Q: The target is ParE, a plasmid stabilization system protein from Bacteroidota, and the binder is an antibody Fv, numbered sequentially along each chain.

Target: MKTKTYSLELSDEAEVDFDKSYEFYSEDSIKVADTFFKQINLGFENIKQNPKSFPIAHNDVRKYVVKKFPFVIYYRIVHAVIQVIAIFHTSRNPEIWNERT

Starting design: VH: EVQLVQSGAEVKKPGSSVKVSCKASGGRFRDDAISWVRQAPGQGLEWMGAIFPIFGMPNYAQKFQGRVTITADESTSTAYMELSSLRSEDTAVYYCAREEGTTLALHYWGQGTLVTVSS VL: NFMLTQPHSVSESPGKTVTISCTRSSGSINSEDLQWYQQRPGSAPTTVIYEGNKRPSGVPDRFSGSIDSSSNSASLTISGLKTEDEADYYCQSYDYVIYTMVFGGGTKLTVL

The two are predicted to dock like this:
Amino acid sequence: MKTKTYSLELSDEAEVDFDKSYEFYSEDSIKVADTFFKQINLGFENIKQNPKSFPIAHNDVRKYVVKKFPFVIYYRIVHAVIQVIAIFHTSRNPEIWNERT
Amino acid sequence: EVQLVQSGAEVKKPGSSVKVSCKASGGRFRDDAISWVRQAPGQGLEWMGAIFPIFGMPNYAQKFQGRVTITADESTSTAYMELSSLRSEDTAVYYCAREEGTTLALHYWGQGTLVTVSS
Amino acid sequence: NFMLTQPHSVSESPGKTVTISCTRSSGSINSEDLQWYQQRPGSAPTTVIYEGNKRPSGVPDRFSGSIDSSSNSASLTISGLKTEDEADYYCQSYDYVIYTMVFGGGTKLTVL
């Protein structure tokens, strides 16, 4: 499955989501924060390799559950661009990111 | 130095439950995920699930969903795996193993706990 | 869901080189998530290769790992075989769709 190449972009809000979460973990453990960073980046790569393999959360937005961490990457596919719209803790209400679409 | 020490061997009857403990020492208990892997006699390794102690959040393999409960107690640096509704095919050595930081490998393993299910 | 397929057994003489394969059935093999474990009889597994080709401290450099994207497989190569290398070897990866760690079926290495 290598005939289609996707690019991946983070919205400004998703970048803030990541920065806040990384800062949260780094206050407790740099090791945990770095593990979180690695798992988020692996998530982006897994999404890029198979963007339609992960479940739909709502409308055209899909969700990817981060390994080890209680976080979900919410994204949508527009042509050949993957738009990451949120990186939320699983306890957060999905309606918050729904307004970003 | 990270070490994982498991509870001793158990003999169980079909239909009962078993709870295996895994006491960790060295490093910060909450910083690394603990996986549970079993191995039936003469068979390969089979992942059962994991817990990330900082969150107390387990993740289970589909095969064991509904029968396994994985927990962690930060105050004692101990993880637990409980398997219910035991059958003879659950006879196995049960290992706990620790993922190291940013790697995806199980670098530290407990000594294993033999659970024998027989009538 | 994917499977990792290994030969059931391999054998070779001391001092020689052996290669153990690990083929992923679907989806692309990922070197950043491909591990090899050694299990001697009666013992817990130990990591000999992680992230495709990296060795933990204490693992001799005669153990090496590689990935072949064209065959969708990984290989563990052990050169200068010693009798102590006689063990079961497992490859392992992670299925990010069903959130499950996946082990290969294992390969018994006999050193004759």

Where does the antibody sit?

A: It covers a largely helical stretch of the target from Tyr25 to Gln49, the loop around Phe54, and a strand and loop from Tyr64 to Pro70. All structures and binding outcomes here are computed, and none has been measured.

Q: How does the opening round go, with heavy-chain D32W and light-chain E32Y/Y99F?

A: It is predicted to bind worse than the start, which remains the running best. Originally, heavy-chain Asp32 forms a salt bridge with target Lys31, while light-chain Glu32 and Tyr99 touch target Leu42 and Val65, respectively. Tryptophan cannot keep that bridge, but the variant has no reliable placement, and no single replacement can be blamed.

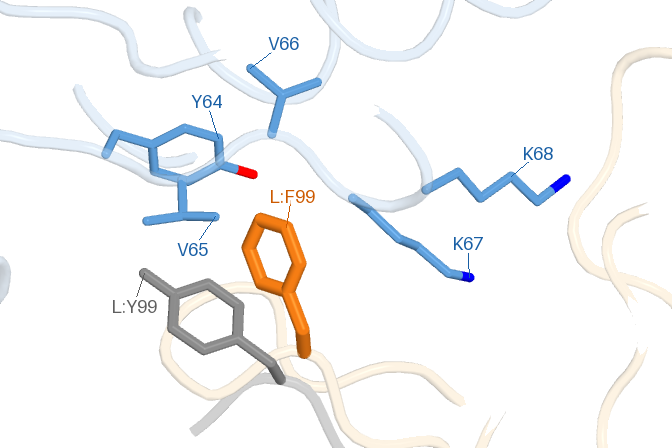
Light-chain Y99F is overlaid on the earlier pose near target Val65, with the old side chain gray, the new one orange and target residues blue. Only one of the repeated predictions is pictured each time, with dashes for its possible hydrogen bonds; the text goes by what most predictions agree on, which may be fewer bonds.

Q: What about heavy-chain T103D, in CDR-H3?

A: This is predicted to bind better and is carried forward. The threonine only grazes target Lys38 and Lys68, and the aspartate has no steady partner. Elsewhere, heavy-chain Glu99 gains a salt bridge to target Lys67 and light-chain Ser28 a backbone hydrogen bond to target Asn50, while heavy-chain Arg28 loses a hydrogen bond. Extra negative charge may suit the nearby lysines.

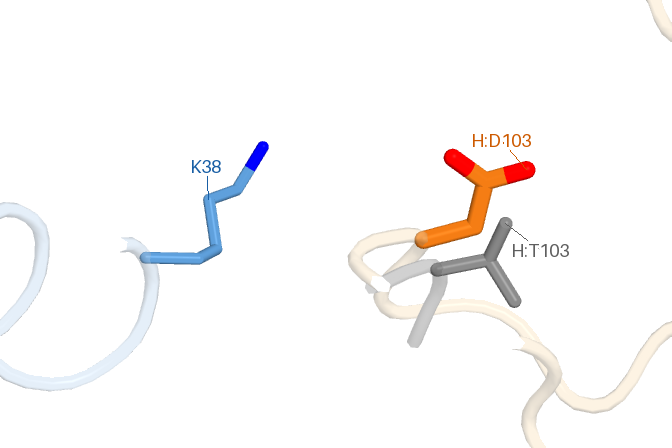
Heavy-chain T103D is shown with target Lys38.

Q: And light-chain E32D/Y94L/Y96F?

A: The prediction is for far worse binding. In the running best, light-chain Glu32 lies near the like-charged target Glu45, and both CDR-L3 tyrosines rest against target Lys67, with Tyr96 also reaching target Asn46 and Tyr64. Losing a ring or a hydroxyl could matter, but the new contacts are uncertain.

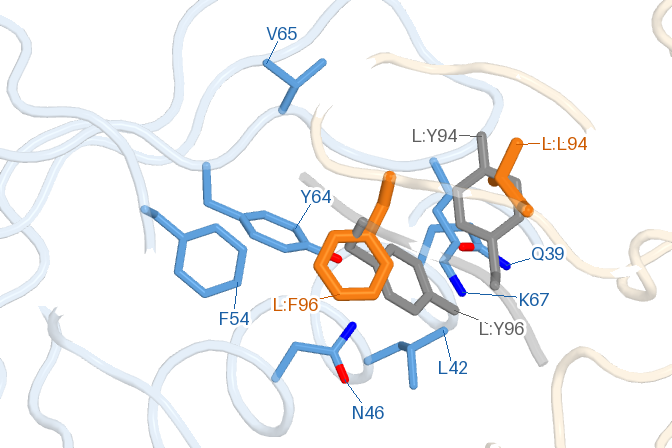
Light-chain Y94L/Y96F is shown near target Asn46, Tyr64 and Lys67.

Q: What comes of heavy-chain D32Y/F52M with light-chain Y96T?

A: That combination is predicted to bind far worse, with no dependable pose. It removes the charge paired with target Lys31, the heavy-chain ring against target Lys68 and Phe69, and the light-chain ring against target Tyr64. Any of these losses could contribute.

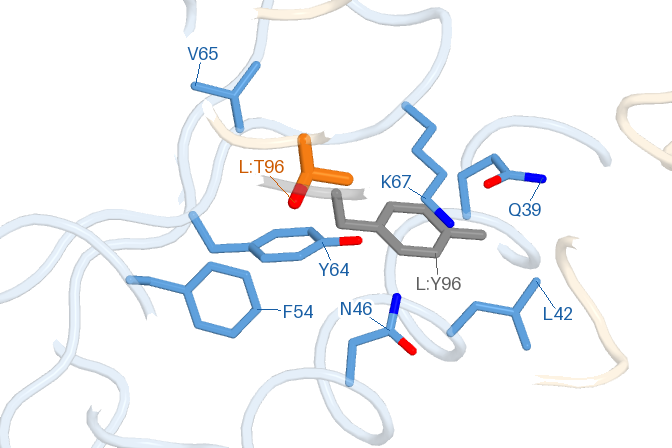
Light-chain Y96T appears among target Leu42, Asn46, Tyr64 and Lys67.

Q: How does light-chain V97F fare, in CDR-L3?

A: It is predicted to bind far worse. Valine fits against target Ser53 and Phe54. A phenylalanine may be too bulky there, though no trustworthy pose shows a clash.

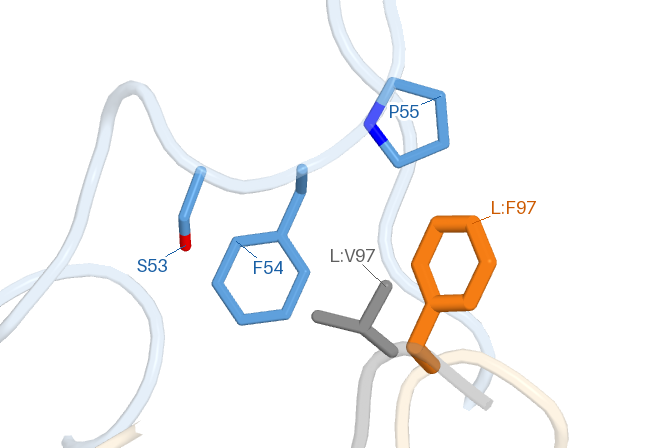
Light-chain V97F is drawn beside target Ser53, Phe54 and Pro55.

Q: What about heavy-chain D31S/T102P with light-chain Y99N?

A: Predicted binding is far worse, and the new arrangement is unresolved. Beforehand, heavy-chain Asp31 hydrogen-bonds to target Ser29, heavy-chain Thr102 lies against target Asp34 and Lys38, and light-chain Tyr99 meets target Val65. Proline might distort CDR-H3, but this round cannot isolate that effect.

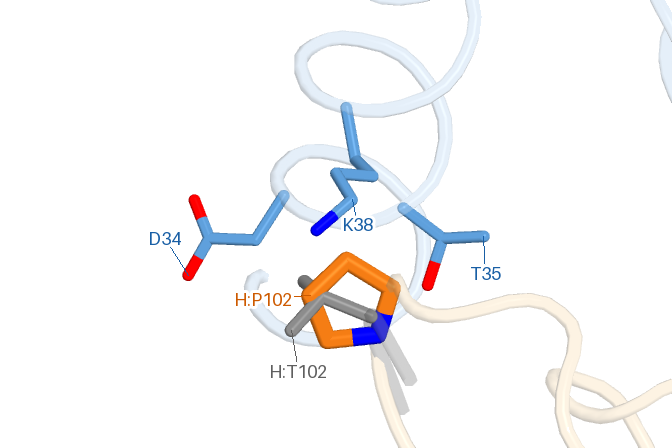
Heavy-chain T102P is overlaid on the earlier pose beside target Asp34, Thr35 and Lys38.

Q: And heavy-chain T102Q/L104Q with light-chain D33W?

A: This too is predicted to bind far worse. Both original heavy-chain residues touch target Lys38, and the leucine also meets target Leu42, which light-chain Asp33 just brushes. Polar glutamines and a bulky tryptophan may disturb this packing, but the variant cannot be placed with confidence.

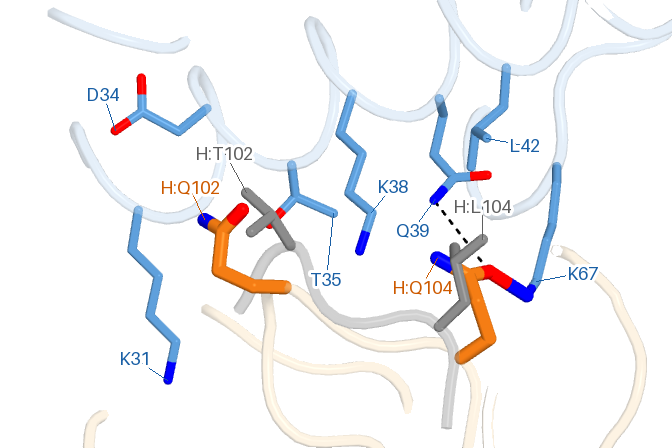
Heavy-chain T102Q/L104Q is shown with target Asp34, Lys38 and Leu42.

Q: What does heavy-chain I54F do, in CDR-H2?

A: It is predicted to bind far better and joins T103D in the running best. Isoleucine contacts only target Val32, whereas phenylalanine also reaches target Tyr25 and Asp28. The larger, flat ring probably covers helical surface that isoleucine leaves open.

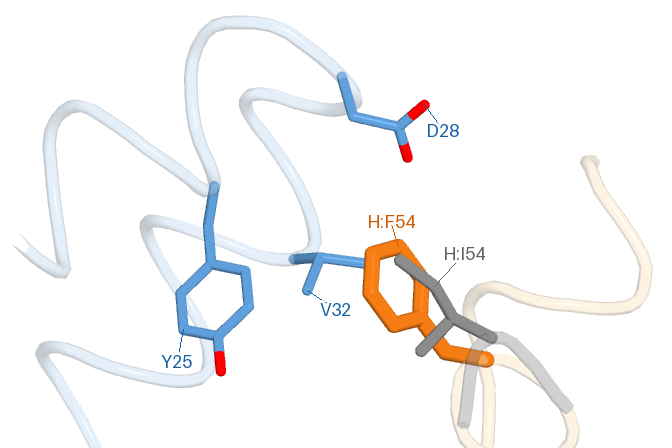
Heavy-chain I54F is shown with target Tyr25, Asp28 and Val32.

Q: How about heavy-chain F52G/M57F/L104F?

A: Far worse binding is predicted. Heavy-chain Phe52 and Met57 sit against target Lys68 and Phe69, and heavy-chain Leu104 against target Lys38 and Leu42. Glycine could leave a hole and the new rings could crowd their neighbours, although no reliable structure settles this.

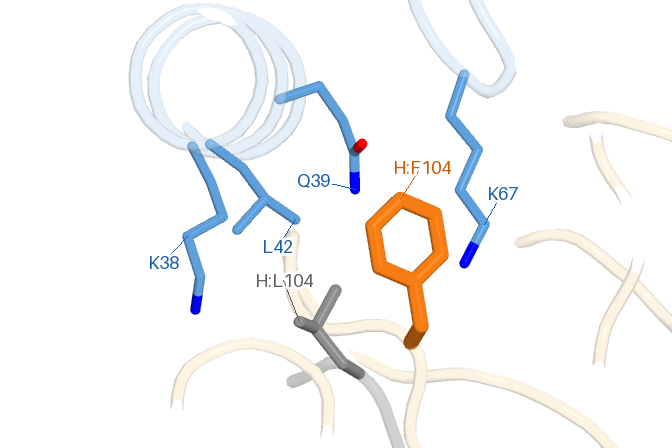
Heavy-chain L104F is overlaid on the earlier pose near target Lys38 and Leu42.

Q: What happens with heavy-chain R28S/T102F and light-chain E32K?

A: The design is predicted to bind far worse. Serine loses heavy-chain Arg28's salt bridge to target Asp28. Phenylalanine keeps the threonine's contacts with target Asp34 and Lys38, while lysine removes a like-charge pairing with target Glu45 and only skims target Leu42. The lost bridge is a plausible but unproven cause.

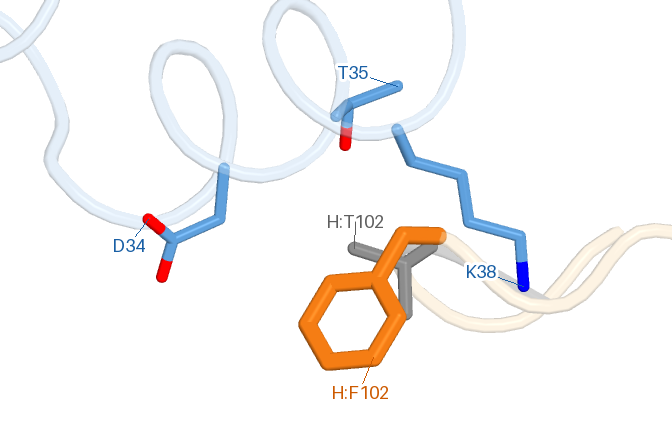
Heavy-chain T102F appears beside target Asp34, Thr35 and Lys38.

Q: And heavy-chain A33P with light-chain E32G/M101E?

A: This set is predicted to bind better, and all three replacements are kept. In CDR-H1, proline presses against target Lys68, which alanine scarcely reaches. In CDR-L1, glycine removes the acid near target Glu45. In CDR-L3, glutamate bridges to target Lys67 and Lys68, where methionine has no steady contact. Light-chain Asp33 also gains a bridge to target Lys67. Better charge matching probably helps, though the credit belongs to the set.

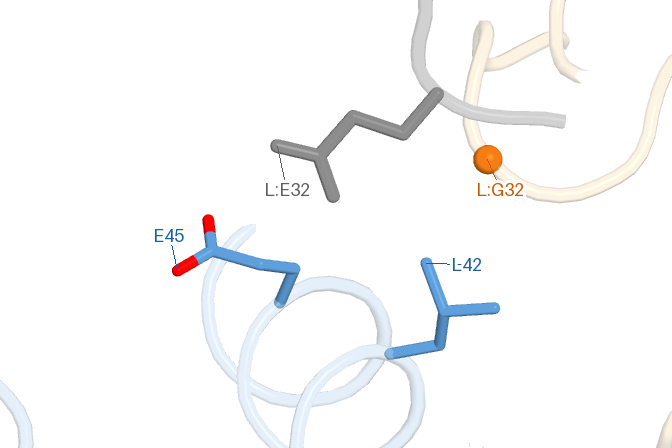
Light-chain E32G is shown with target Leu42 and Glu45.

Q: What does light-chain Y94R do?

A: It is predicted to bind worse. Like tyrosine, arginine lies against target Lys67, but it brings a positive charge, and that lysine loses its bridges to light-chain Asp33 and Glu101. Repulsion is the likely reason.

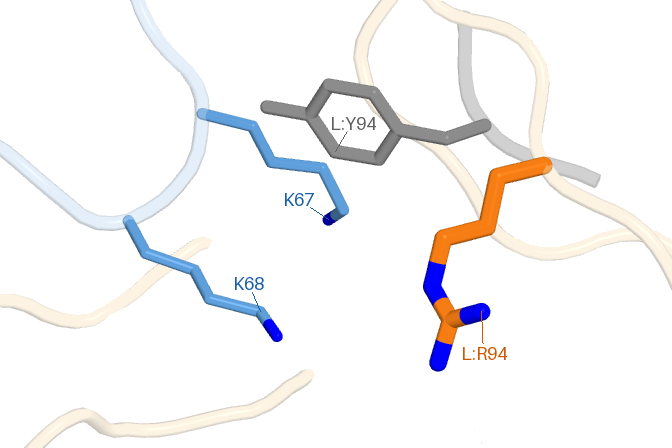
Light-chain Y94R is drawn beside target Lys67 and Lys68.

Q: How about light-chain E51D, in CDR-L2?

A: Predicted binding is about the same, so the running best stands. Either acid forms a salt bridge with target Lys38, suggesting that the shorter reach is enough.

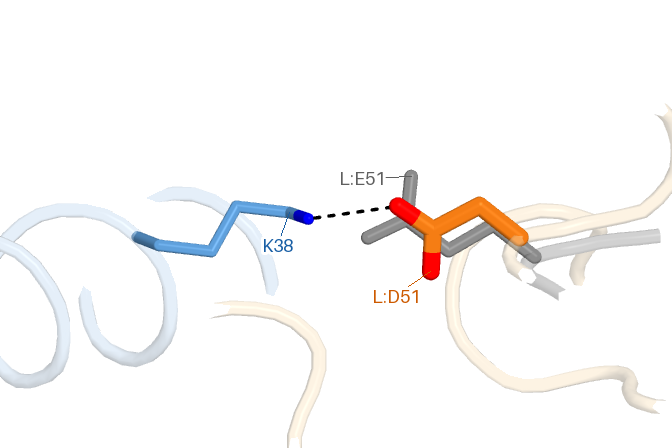
Light-chain E51D is shown with target Lys38.

Q: And heavy-chain M57A?

A: It is predicted to bind about as well and is not kept. Methionine touches target Phe69 and Pro70, while alanine makes no lasting contact, so that packing seems to contribute little.

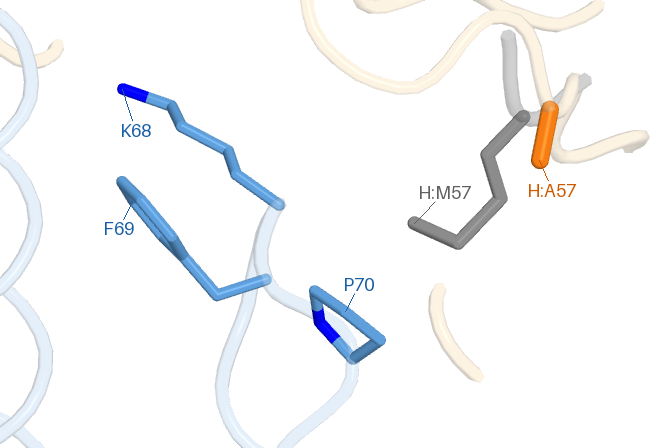
Heavy-chain M57A appears near target Lys68, Phe69 and Pro70.

Q: What about heavy-chain D31S alone, in CDR-H1?

A: This replacement is predicted to bind far worse. Aspartate hydrogen-bonds to target Ser29 and touches target Val32, whereas serine meets target Phe24 instead. The aspartate may hold the loop in register, and its loss could also have hurt the earlier round containing D31S.

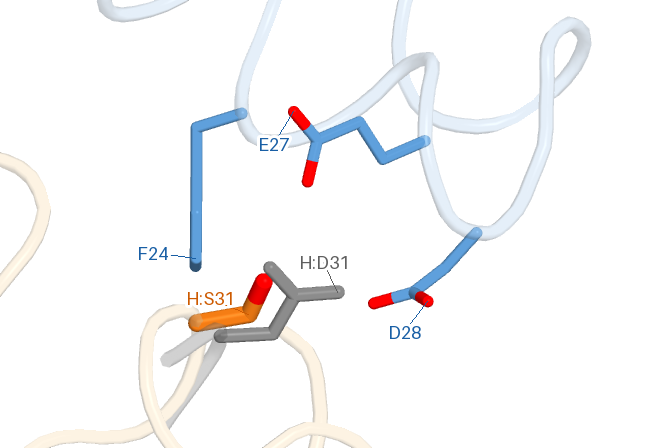
Heavy-chain D31S is shown near target Phe24, Glu27 and Asp28, with the old binder overlaid on the new pose.

Q: How does light-chain Y99D fare?

A: Binding is predicted to be essentially unchanged, and tyrosine stays. Both side chains contact target Val65, so the ring appears dispensable here.

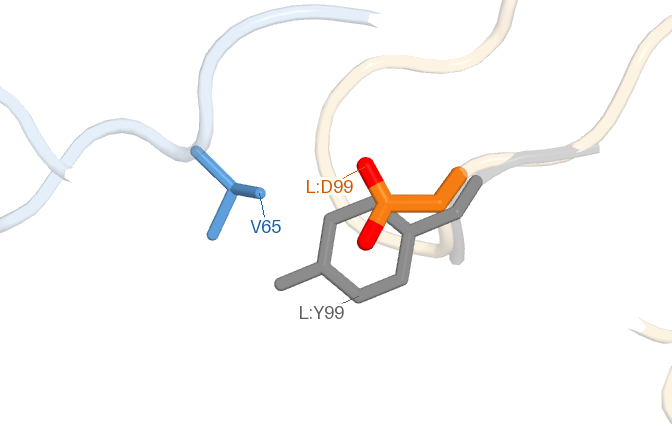
Light-chain Y99D is drawn beside target Val65.

Q: And light-chain E101H?

A: The variant is predicted to bind far worse. Glutamate pairs with target Lys67 and Lys68, while the mostly neutral histidine merely grazes the former. This single replacement supports the importance of negative charge at that position.

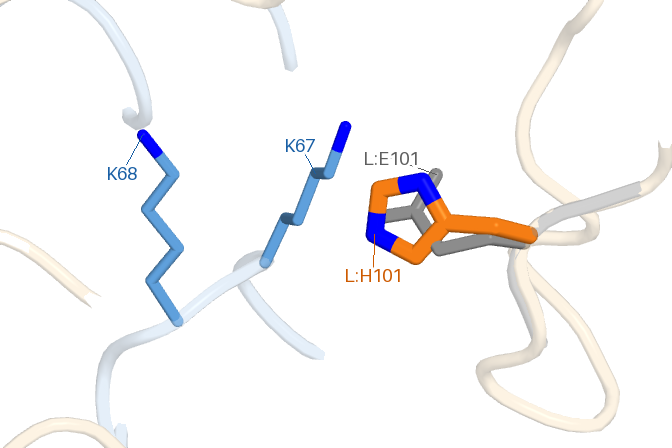
Light-chain E101H is shown with target Lys67 and Lys68.

Q: What comes of heavy-chain F52Q?

A: It is predicted to bind worse. Phenylalanine nestles against target Val32, Lys68 and Phe69, but glutamine retains only a faint contact with the lysine. A flexible polar side chain seems a poor substitute on this largely nonpolar patch.

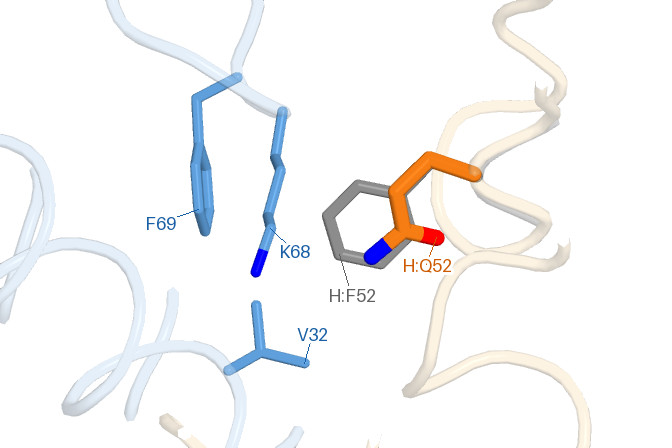
Heavy-chain F52Q appears with target Val32, Lys68 and Phe69.

Q: Which design is best overall?

A: The one carrying heavy-chain A33P/I54F/T103D and light-chain E32G/M101E. It is predicted to bind far better than the start, with a confidently modelled interface.

Final design: VH: EVQLVQSGAEVKKPGSSVKVSCKASGGRFRDDPISWVRQAPGQGLEWMGAIFPFFGMPNYAQKFQGRVTITADESTSTAYMELSSLRSEDTAVYYCAREEGTDLALHYWGQGTLVTVSS VL: NFMLTQPHSVSESPGKTVTISCTRSSGSINSGDLQWYQQRPGSAPTTVIYEGNKRPSGVPDRFSGSIDSSSNSASLTISGLKTEDEADYYCQSYDYVIYTEVFGGGTKLTVL

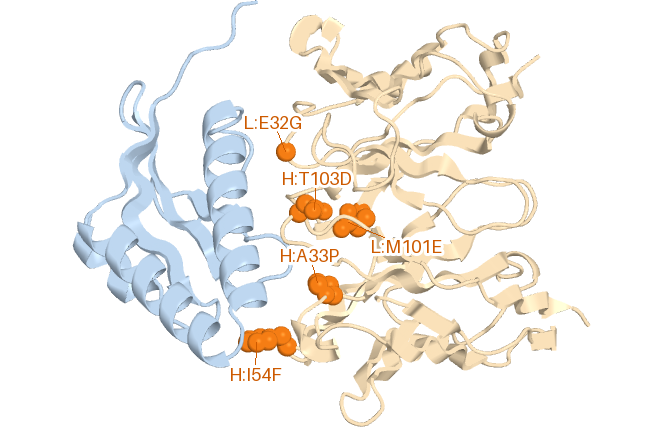
The whole final complex shows the target in pale blue and the binder in pale orange, with side chains that differ from the start as orange spheres.

Q: What does this target want from a binder?

A: The predictions favor aromatic rings at heavy-chain positions 52 and 54, against target Tyr25, Val32 and Phe69. They also favor acids around the target's lysines, especially light-chain Glu101 facing target Lys67 and Lys68, with heavy-chain Asp103 apparently helping indirectly. Heavy-chain Asp31 is worth keeping, probably for its hydrogen bond to target Ser29.

Heavy-chain Arg28, Asp32, Thr102 and Leu104 and light-chain Tyr96 also carry modelled contacts, but they change only in combinations, so their individual importance is uncertain. Heavy-chain position 57 tolerates alanine, and light-chain positions 51 and 99 tolerate aspartate. The predictions argue against arginine at light-chain position 94, a bulky ring at light-chain position 97, a polar substitute for heavy-chain Phe52, and losing the acid at heavy-chain position 31 or light-chain position 101.